This site asks a binder to cover nonpolar isoleucine and methionine side chains while satisfying the histidines and charged residues among them. It is a largely helical surface on a heme iron utilization protein from Opitutae, and the binder is an antibody Fv.

Target sequence: MSTPESPLSSQDIARIIGHMNEDHADSVLAYAQHFGRLPEASAAQIVKLDADSLTMNAQIGNDSKTIKVPFGHSLESAHDAHMTMVQMSKAAKRALADKA

Starting design: VH: EVQLVESGGGVVQPGGSLRLSCAASGFTFSVIDMHWVRQAPGKGLEWVSVIRWFGGSTYYADSVKGRFSISRDDSKNSLYLQMNSLRTEDTALYYCAKAPDPFDPDLDPNDTGLRVWGQGTTVTVSS VL: QSVLTQPPSASGTPGQRVTISCSGSSSIFGRYGVNWYQQLPGTAPKLLIYSNNKRASGVPDRFSGSKSGTSASLAISGLQSEDEADYYCAAGDNDNSLVFGGGTKLTVL

Structure prediction before any mutation:
Amino acid sequence: MSTPESPLSSQDIARIIGHMNEDHADSVLAYAQHFGRLPEASAAQIVKLDADSLTMNAQIGNDSKTIKVPFGHSLESAHDAHMTMVQMSKAAKRALADKA
Amino acid sequence: EVQLVESGGGVVQPGGSLRLSCAASGFTFSVIDMHWVRQAPGKGLEWVSVIRWFGGSTYYADSVKGRFSISRDDSKNSLYLQMNSLRTEDTALYYCAKAPDPFDPDLDPNDTGLRVWGQGTTVTVSS
Amino acid sequence: QSVLTQPPSASGTPGQRVTISCSGSSSIFGRYGVNWYQQLPGTAPKLLIYSNNKRASGVPDRFSGSKSGTSASLAISGLQSEDEADYYCAAGDNDNSLVFGGGTKLTVL
């Protein structure tokens, strides 16, 4: 039995966005390509994250498109956030690799 | 390249205090759990403490609870260990170590492998 | 008395395959992956194996790990003189702490 974790704070959100965009850009691009249904996207950045969804700007040629991807549940903590986003990364990368 | 460099070790009498530092570079420090591990002369590795990247959470080995305090300053990419009420059995080489990136999609959920270690800083507690 | 139990020493000759065992409780081994660290004389520990059997970056494939029940093993095939080191198994002890085995000194004869 684990103790309840702290709620997802605005500071946690900022850290997650920064880290994902800086160090996991491949995962962010995969989110846009797979969950955003933008297979032609060449780059993406997370611009907003809240308990219910993430919002990205995706680059397609010379255009930028904003997409919102729901998590399917409300994130309850930073732990829930990183577990959810890791599972999203795995799912997106697997789906894109299967199409190659 | 990921680097961890410890400093602040020295010689101190029982009951004294020291503050260790660990300077980190080459990774996004603010989203990584950080650990201290020590090794007494001629002995094995002993886990000392962890600080989580979120929630301010800190945890300690029973042998140091109430005497040691781990902290971090994300703006300086720095980890600290405040050691108070030092005892001769605290004499050791103190390493800082980097936990796995929690957002790595290849990570198993319960992966506890300490990826990178510093070279350590020596603490000697003697009268 | 370590929660993880390792033999204090092991030995082999160059080219030989050696194994180093690590015994743990079912609660630890049922939940946490076993990690293995190499510590060459006078140096910091280096992660060799994590999550039971995954090699860390740059670790040769002659190092391998396994876990079954309450026992884990590090195997070194094609033993070389530079493999002479101390080897530690490790795992999570609960959600928040880590535990190390007592270490095994490997001598290459």
């Amino acid at each position: 039995m684990s103790t309840p974790e702290s709620p997802l704070s605005s500071q946690d959100i900022a850290r997650i966005i920064g880290h994902m965009n800086e160090d996991h850009a491949d995962s962010v691009l995969a989110y846009a390509q797979h969950f955003g249904r933008l297979p032609e996207a060449s780059a993406a950045q997370i611009v907003k994250l809240d308990a219910d969804s993430l919002t990205m700007n995706a680059q397609i040629g010379n255009d930028s498109k904003t997409i919102k991807v729901p998590f399917g549940h409300s994130l309850e903590s930073a732990h829930d956030a990183h577990m959810t986003m890791v599972q999203m990364s795995k799912a997106a990368k697997r789906a894109l690799a299967d199409k190659a | 390249e990921v680097q961890l460099v410890e400093s602040g070790g020295g010689v101190v009498q029982p009951g004294g205090s020291l503050r260790l530092s660990c300077a980190a570079s080459g990774f996004t420090f603010s989203v990584i759990d950080m650990h201290w591990v020590r090794q007494a002369p001629g002995k094995g590795l002993e886990w000392v403490s962890v600080i989580r990247w979120f929630g301010g959470s800190t945890y300690y080995a029973d042998s140091v609870k109430g005497r040691f305090s781990i902290s971090r300053d994300d703006s300086k990419n720095s980890l600290y260990l405040q050691m108070n009420s030092l005892r001769t059995e605290d004499t050791a080489l103190y390493y800082c170590a980097k936990a796995p990136d929690p957002f790595d999609p290849d990570l198993d959920p319960n992966d506890t492998g300490l990826r990178v270690w510093g070279q350590g800083t020596t603490v000697t507690v003697s009268s | 008395q370590s929660v993880l139990t390792q033999p204090p020493s092991a030995s082999g000759t160059p080219g030989q395959r050696v194994t180093i065992s690590c015994s743990g409780s079912s609660s630890i081994f049922g939940r946490y992956g076993v990690n293995w660290y190499q510590q060459l004389p006078g140096t910091a520990p280096k992660l060799l194996i994590y999550s039971n059997n995954k090699r860390a970056s740059g670790v040769p494939d002659r190092f391998s790990g396994s876990k079954s029940g309450t026992s884990a093993s590090l195997a070194i095939s094609g033993l070389q003189s530079e493999d002479e080191a101390d080897y530690y198994c490790a795992a999570g002890d609960n959600d928040n702490s880590l535990v190390f085995g007592g270490g095994t000194k490997l001598t290459v004869l």

Every structure and outcome here is computed, with each effect judged by a structure prediction model's interface score and nothing measured in a lab. Numbering runs sequentially along each chain and follows no antibody scheme.

At the start, heavy-chain residues form the interface, with no steady light-chain contact. In CDR-H1, Thr28 and Val31 lie against target His19, while in CDR-H2, Trp53 covers target Arg15, Ile16 and Ala78. From CDR-H3, Asp101 hydrogen-bonds to target His19 and His24, and Phe103 sits among target Ile16, His19, Met20, His82 and Met85. Each design is built from the incumbent, the best design so far, and compared with it.

## Design 1: position 56

Heavy-chain Gly56→Asp is far inferior by the score. The CDR-H2 glycine has no steady target contact, and the variant cannot be placed confidently, so contacts do not explain the loss. Glycine permits unusual backbone angles, which this version of the loop may need. The starting design remains the incumbent.

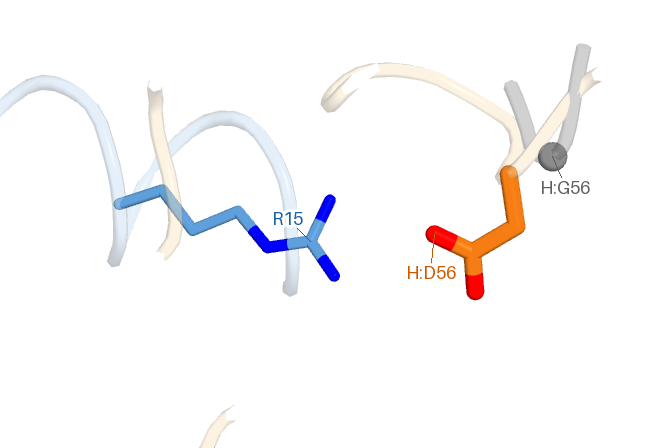
Heavy-chain Gly56→Asp is shown with target Arg15, with the old residue in gray, the new one in orange and the target's residues in blue. Here and below, any dashes link polar atoms that lie close in one sampled model; a bond that most other predictions lack is treated as absent in the text.

## Design 2: positions 53 and 56

Pairing heavy-chain Trp53→Tyr with Gly56→Asp gives a design superior by the score, and both changes carry forward. Where tryptophan rests on target Arg15, Ile16 and Ala78, tyrosine makes a backbone hydrogen bond to Arg15 and both touches and hydrogen-bonds to His82. Heavy-chain Pro102 loses its backbone bond to that histidine, and Asp56 has no steady partner. Since Asp56 alone fares badly, the recovery traces to Tyr53, whose hydroxyl plausibly suits a histidine neighbor.

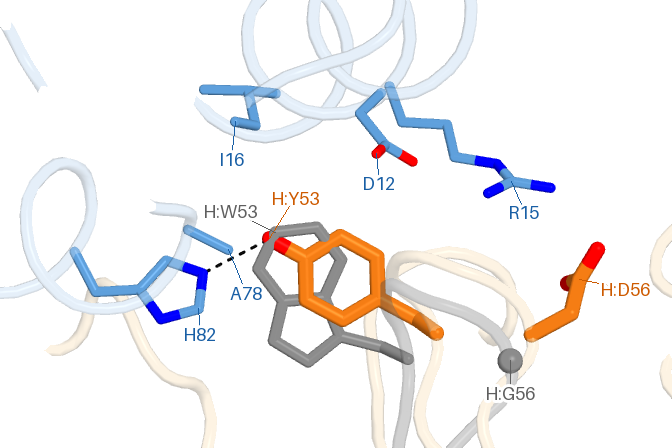
Heavy-chain Trp53→Tyr and Gly56→Asp appear with target Asp12, Arg15, Ile16, Ala78 and His82.

## Design 3: positions 28 and 107

With heavy-chain Thr28→Ala and Leu107→Gln, the score is essentially level, and the incumbent stays. Alanine gives up threonine's hydrogen bond to target Asp23, while glutamine, like leucine, only grazes target Val86 and Lys90. Heavy-chain Asp56 gains a salt bridge to target Arg15. Either the lost bond matters little here or something else offsets it.

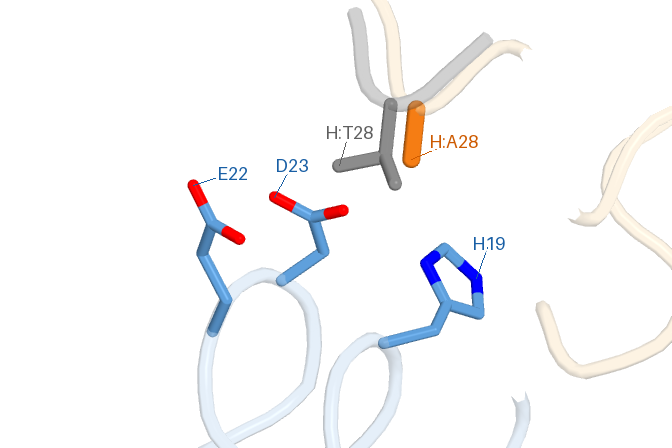
Heavy-chain Thr28→Ala is drawn with target His19, Glu22 and Asp23.

## Design 4: positions 101 and 102

Heavy-chain Asp101→Ser and Pro102→Gln together are far inferior by the score and are dropped. In the incumbent, the aspartate hydrogen-bonds to target His19 and His24, and the proline leans on target His82. The variant has no reliable binding geometry. Serine may be too short to bridge the histidines, and losing proline may loosen CDR-H3, but the effects cannot be separated.

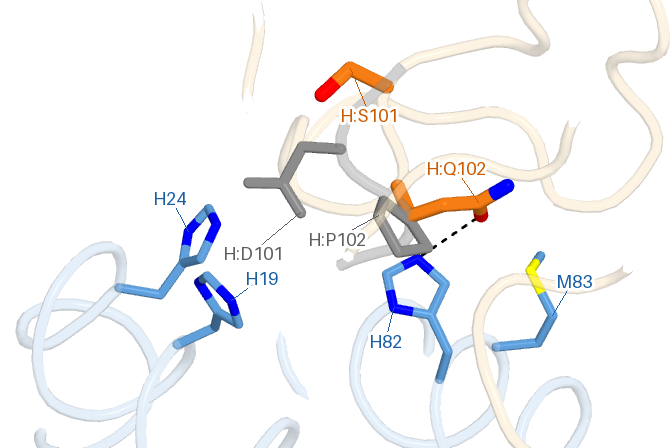
Target His19, His24, His82 and Met83 accompany heavy-chain Asp101→Ser and Pro102→Gln.

## Design 5: positions 56 and 107

Combining heavy-chain Asp56→Gly with Leu107→His leaves the design far inferior by the score. The incumbent's Asp56 has no steady contact and its Leu107 merely brushes target Val86 and Lys90, yet the variant fails to dock convincingly. The contacts offer no explanation, and neither change is kept.

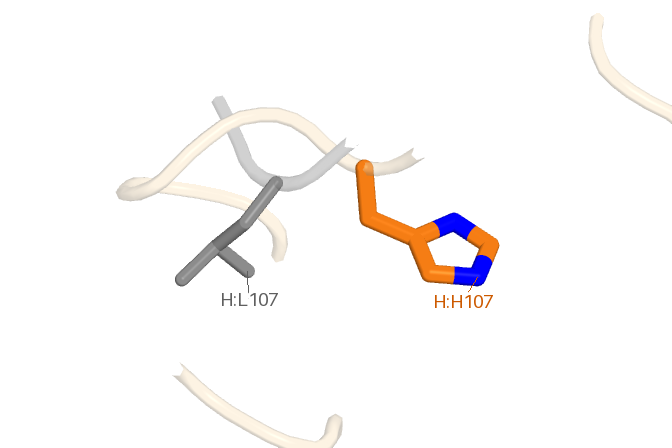
Heavy-chain Leu107→His is shown with no target residue near enough to draw.

## Design 6: positions 107 and 109

Heavy-chain Leu107→Tyr with Pro109→Glu proves far inferior by the score, so the incumbent holds. Leu107 lies at the fringe of the interface, whereas Pro109 rests against target Met83. No trustworthy complex emerges for the variant. A charge beside methionine, a more flexible loop or the bulk of tyrosine could each be responsible.

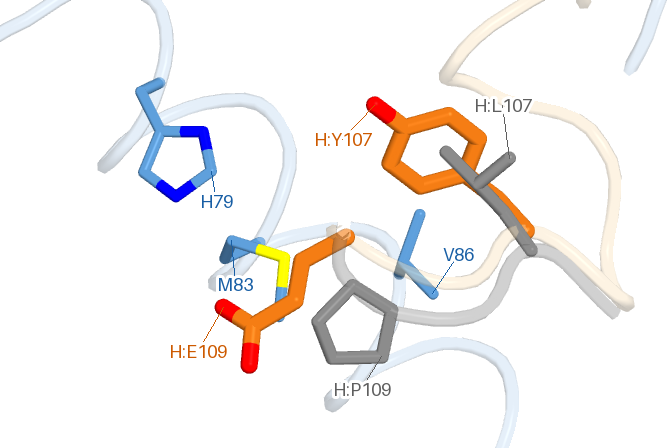
Heavy-chain Leu107→Tyr and Pro109→Glu are laid onto the earlier design's pose with target His79, Met83 and Val86.

## Design 7: positions 28 and 53

The design carrying heavy-chain Thr28→Ser and Tyr53→Leu is far inferior by the score and is set aside. Its placement is too uncertain to read new contacts. Serine retains a hydroxyl like that of threonine, which bonds to target Asp23, but leucine offers target His82 neither a ring nor a hydroxyl. Chemistry makes position 53 the likelier cause, though this pair does not isolate it.

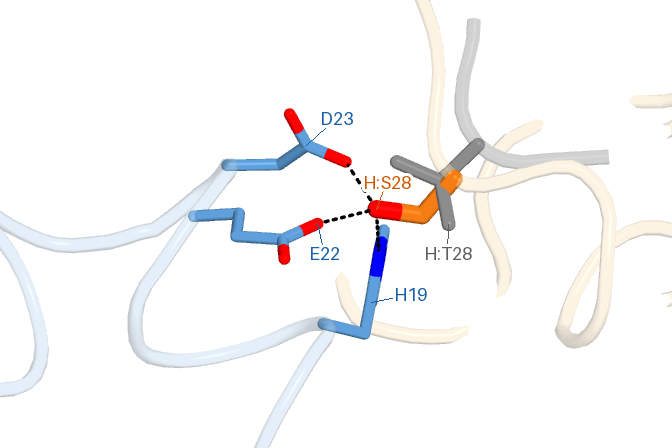
Heavy-chain Thr28→Ser appears with target His19, Glu22 and Asp23.

## Design 8: positions 53 and 104

Heavy-chain Tyr53→Lys plus Asp104→Glu is inferior by the score, and the incumbent is retained. Lysine still lies against target His82 but loses the hydrogen bonds to it and to Arg15. Glutamate settles against target His24, which the shorter aspartate scarcely reaches.

The binder also shifts. Heavy-chain Thr28 trades its bond to target Asp23 for one to His19, heavy-chain Pro102 regains its backbone bond to target His82, and heavy-chain Phe103 meets target His24. These gains apparently do not repay the losses.

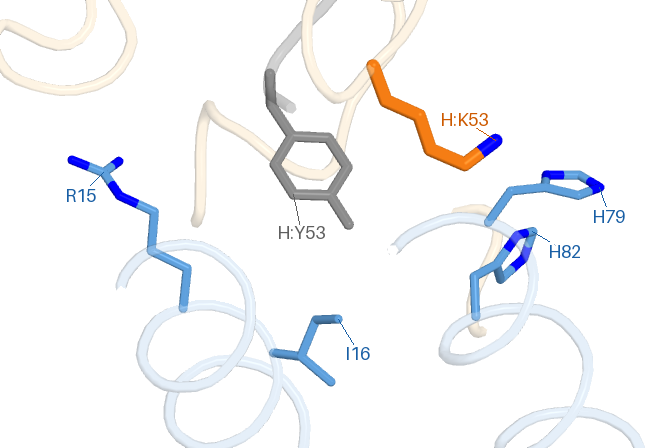
Heavy-chain Tyr53→Lys is drawn with target Arg15, Ile16, His79 and His82.

## Design 9: position 31

On its own, heavy-chain Val31→Ala is far superior by the score and gives the new incumbent. Valine touches target Arg15 and His19, while alanine keeps only His19. Other heavy-chain residues gain: Ser30 makes a backbone hydrogen bond to target Arg15, Tyr53 lies against the same arginine, and Gly55 makes a backbone bond to target Asp12. Trimming the branched side chain probably lets CDR-H1 and CDR-H2 seat more closely on this helix.

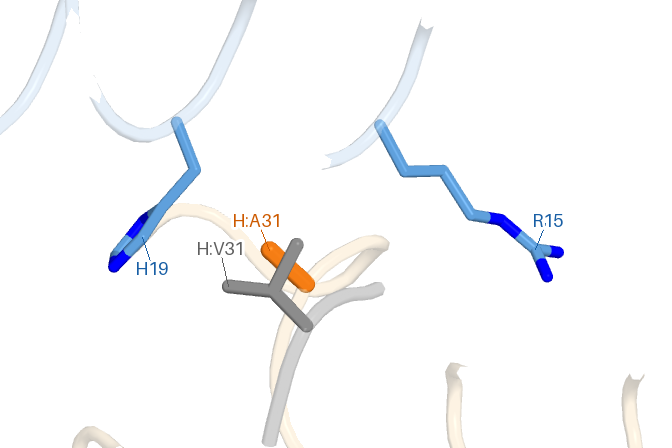
Target Arg15 and His19 are shown with heavy-chain Val31→Ala.

## Design 10: positions 54 and 55

Heavy-chain Phe54→Val and Gly55→Asn yield a design superior by the score, and both are adopted. Phenylalanine spreads over target Leu8, Asp12, Ser77 and Ala78, whereas valine touches only Ala78. Asparagine preserves glycine's backbone bond to target Asp12.

Heavy-chain Thr28 adds a backbone bond to target His19 and contact with Glu22. Heavy-chain Ser30 now bonds to the backbone of target Arg15 in place of its earlier link, and heavy-chain Phe103 leaves target His19. A smaller residue at 54 may improve the overall fit, but neither change can be credited alone.

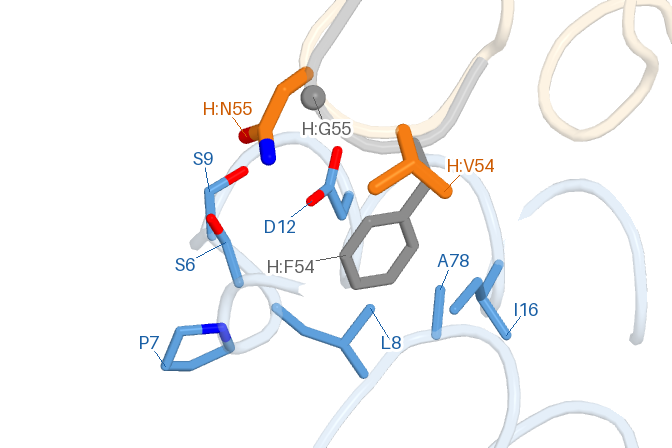
Heavy-chain Phe54→Val and Gly55→Asn appear with target residues including Leu8, Asp12, Ile16 and Ala78.

## Design 11: positions 31 and 53

After heavy-chain Ala31→Ser and Tyr53→Thr, the design is far inferior by the score, and neither change survives. The incumbent's alanine touches target His19, and its tyrosine spans target Arg15, Ile16 and His82. The variant finds no dependable position. Threonine is probably too short for that span, and serine may add an unsatisfied hydroxyl in a tight spot.

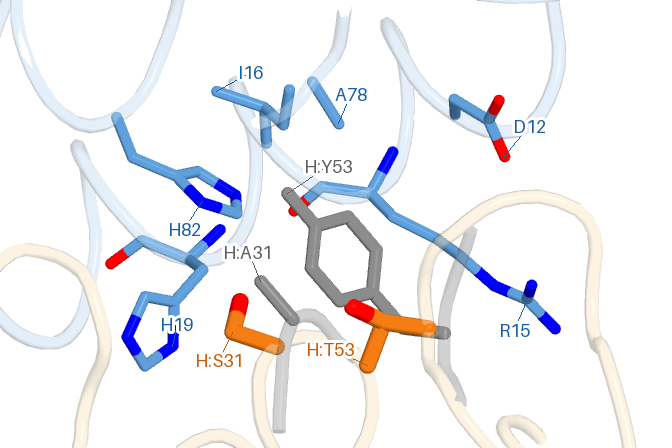
Heavy-chain Ala31→Ser and Tyr53→Thr are overlaid on the earlier design's pose with target residues including Arg15, Ile16, His19 and His82.

## Design 12: positions 28 and 103

Heavy-chain Thr28→Trp with Phe103→Met comes out far inferior by the score, leaving the incumbent in place. Threonine hydrogen-bonds to target His19 and Asp23, and phenylalanine nestles among target Ile16, Met20, His24, His82 and Met85. With no credible model of the new complex, the causes are conjectural: tryptophan may crowd the helix, and flexible methionine may fill the pocket less well than a flat ring.

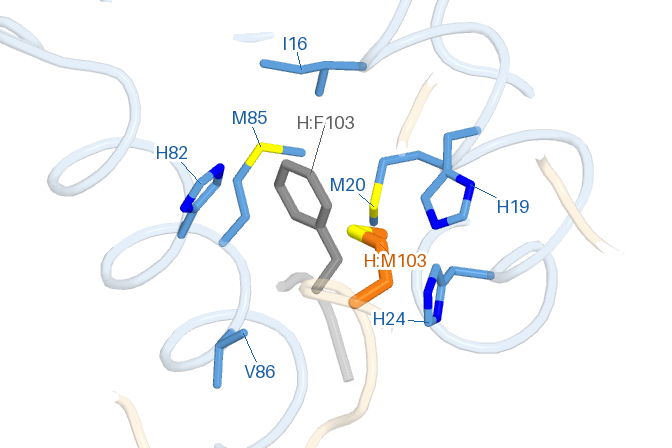
Heavy-chain Phe103→Met is laid onto the earlier design's pose with target Ile16, His19, Met20, His24, His82, Met85 and Val86.

## Design 13: positions 27 and 53

Heavy-chain Phe27→Leu and Tyr53→Trp leave the score about unchanged and are not carried forward. Position 27 loses a faint contact with target Asp23. Tryptophan gives up target His82 but keeps the backbone bond to Arg15 and lies against Asp12 and Ile16. Heavy-chain Thr28 exchanges its bonds to target His19 and Asp23 for one to Glu22.

The tyrosine's bond to His82 thus appears dispensable here. Heavy-chain Trp53 with Asp56, the pairing in design 1, is now tolerated, suggesting that its effect depends on the surrounding residues.

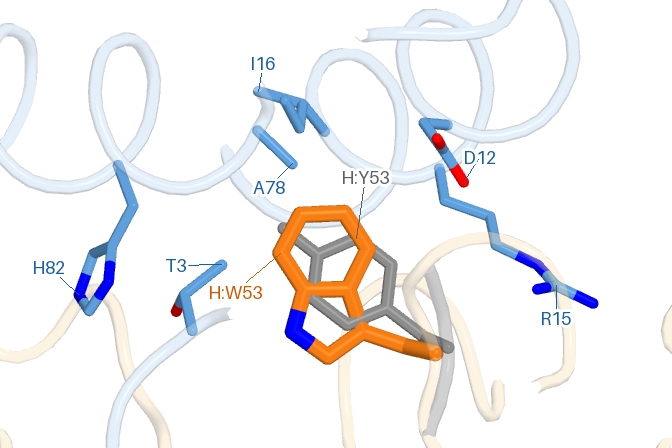
Heavy-chain Tyr53→Trp is drawn with target residues including Asp12, Arg15, Ile16 and His82.

## Design 14: positions 53 and 54

Introducing heavy-chain Tyr53→Arg and Val54→Tyr makes the design far inferior by the score, and the incumbent stands. The original pair covers target Arg15, Ile16, His82 and Ala78, while the new pair cannot be located with confidence. Arginine may be repelled by target Arg15, and tyrosine restores bulk at 54, although earlier incumbents accommodate phenylalanine there.

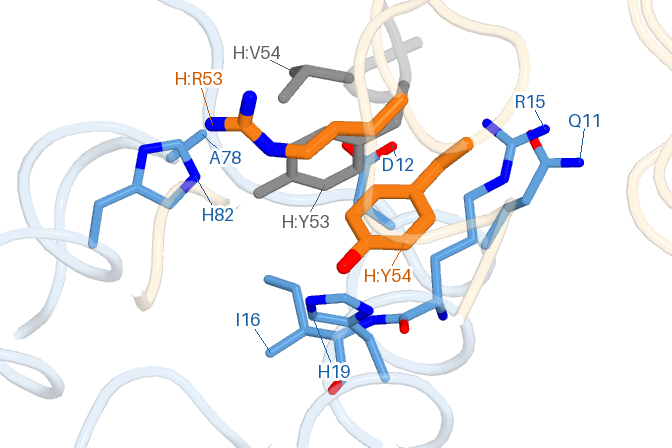
Heavy-chain Tyr53→Arg and Val54→Tyr are overlaid on the earlier design's pose with target residues including Asp12, Arg15, Ala78 and His82.

## Design 15: positions 28 and 105

Heavy-chain Thr28→Ser with Pro105→Asp is superior by the score, and both changes are kept. Serine preserves the backbone bonds to target His19 and Asp23, while side-chain bonding moves from Asp23 to His19 and Glu22. Proline touches target Ser89 and makes a backbone bond to Lys90. Aspartate instead hydrogen-bonds to Ser89, lies against Lys90 and forms a salt bridge with Lys93.

Heavy-chain Phe103 also regains target His19, and heavy-chain Leu107 settles onto target His82 and Val86. An acid plausibly suits the neighboring lysines, but its share of the gain is unknown.

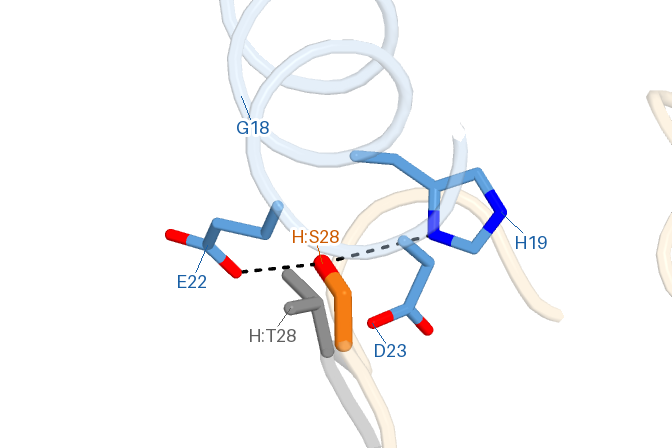
Heavy-chain Thr28→Ser is shown with target Gly18, His19, Glu22 and Asp23.

## What the predictions favor

Design 15 is the best overall, far superior to the start by the score and with a confidently predicted interface. It carries heavy-chain Thr28→Ser, Val31→Ala, Trp53→Tyr, Phe54→Val, Gly55→Asn, Gly56→Asp and Pro105→Asp.

Final design: VH: EVQLVESGGGVVQPGGSLRLSCAASGFSFSAIDMHWVRQAPGKGLEWVSVIRYVNDSTYYADSVKGRFSISRDDSKNSLYLQMNSLRTEDTALYYCAKAPDPFDDDLDPNDTGLRVWGQGTTVTVSS VL: QSVLTQPPSASGTPGQRVTISCSGSSSIFGRYGVNWYQQLPGTAPKLLIYSNNKRASGVPDRFSGSKSGTSASLAISGLQSEDEADYYCAAGDNDNSLVFGGGTKLTVL

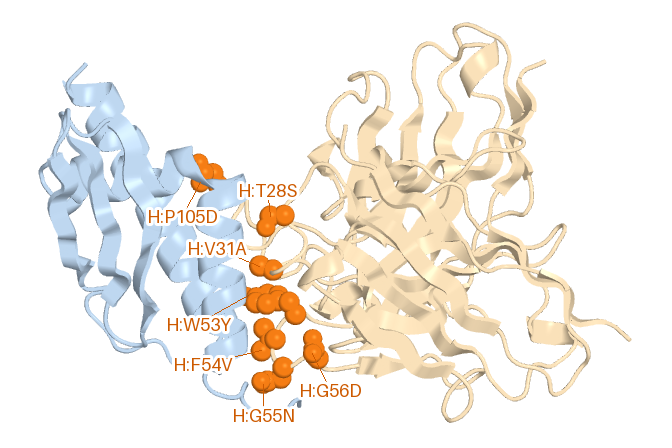
The whole final complex shows the target in pale blue, the binder in pale orange and the side chains that differ from the start as orange spheres.

Along the target helix bearing Arg15 and His19, the predictions favor small heavy-chain residues. Alanine at 31 has the clearest support, while serine at 28 and valine at 54 improve the score only as members of pairs. Heavy-chain position 53 calls for a large aromatic, either tyrosine reaching target His82 or, in a suitable background, tryptophan.

In heavy-chain CDR-H3, the favored arrangement keeps Asp101 between target His19 and His24, Phe103 in the pocket around target Met20 and Met85, and Pro102 and Pro109 against target His82 and Met83. Heavy-chain acids meet the target's basic residues, with Asp56 and framework Asp74 at Arg15 and Asp105 at Lys93, although Asp56 is harmful when added alone to the start.

The predictions disfavor heavy-chain designs with a nonaromatic residue at 53, with tryptophan at 28, or with Asp101, Pro102, Phe103 or Pro109 replaced. Each of these warnings rests on paired changes, so it marks a risk without proving which residue is responsible.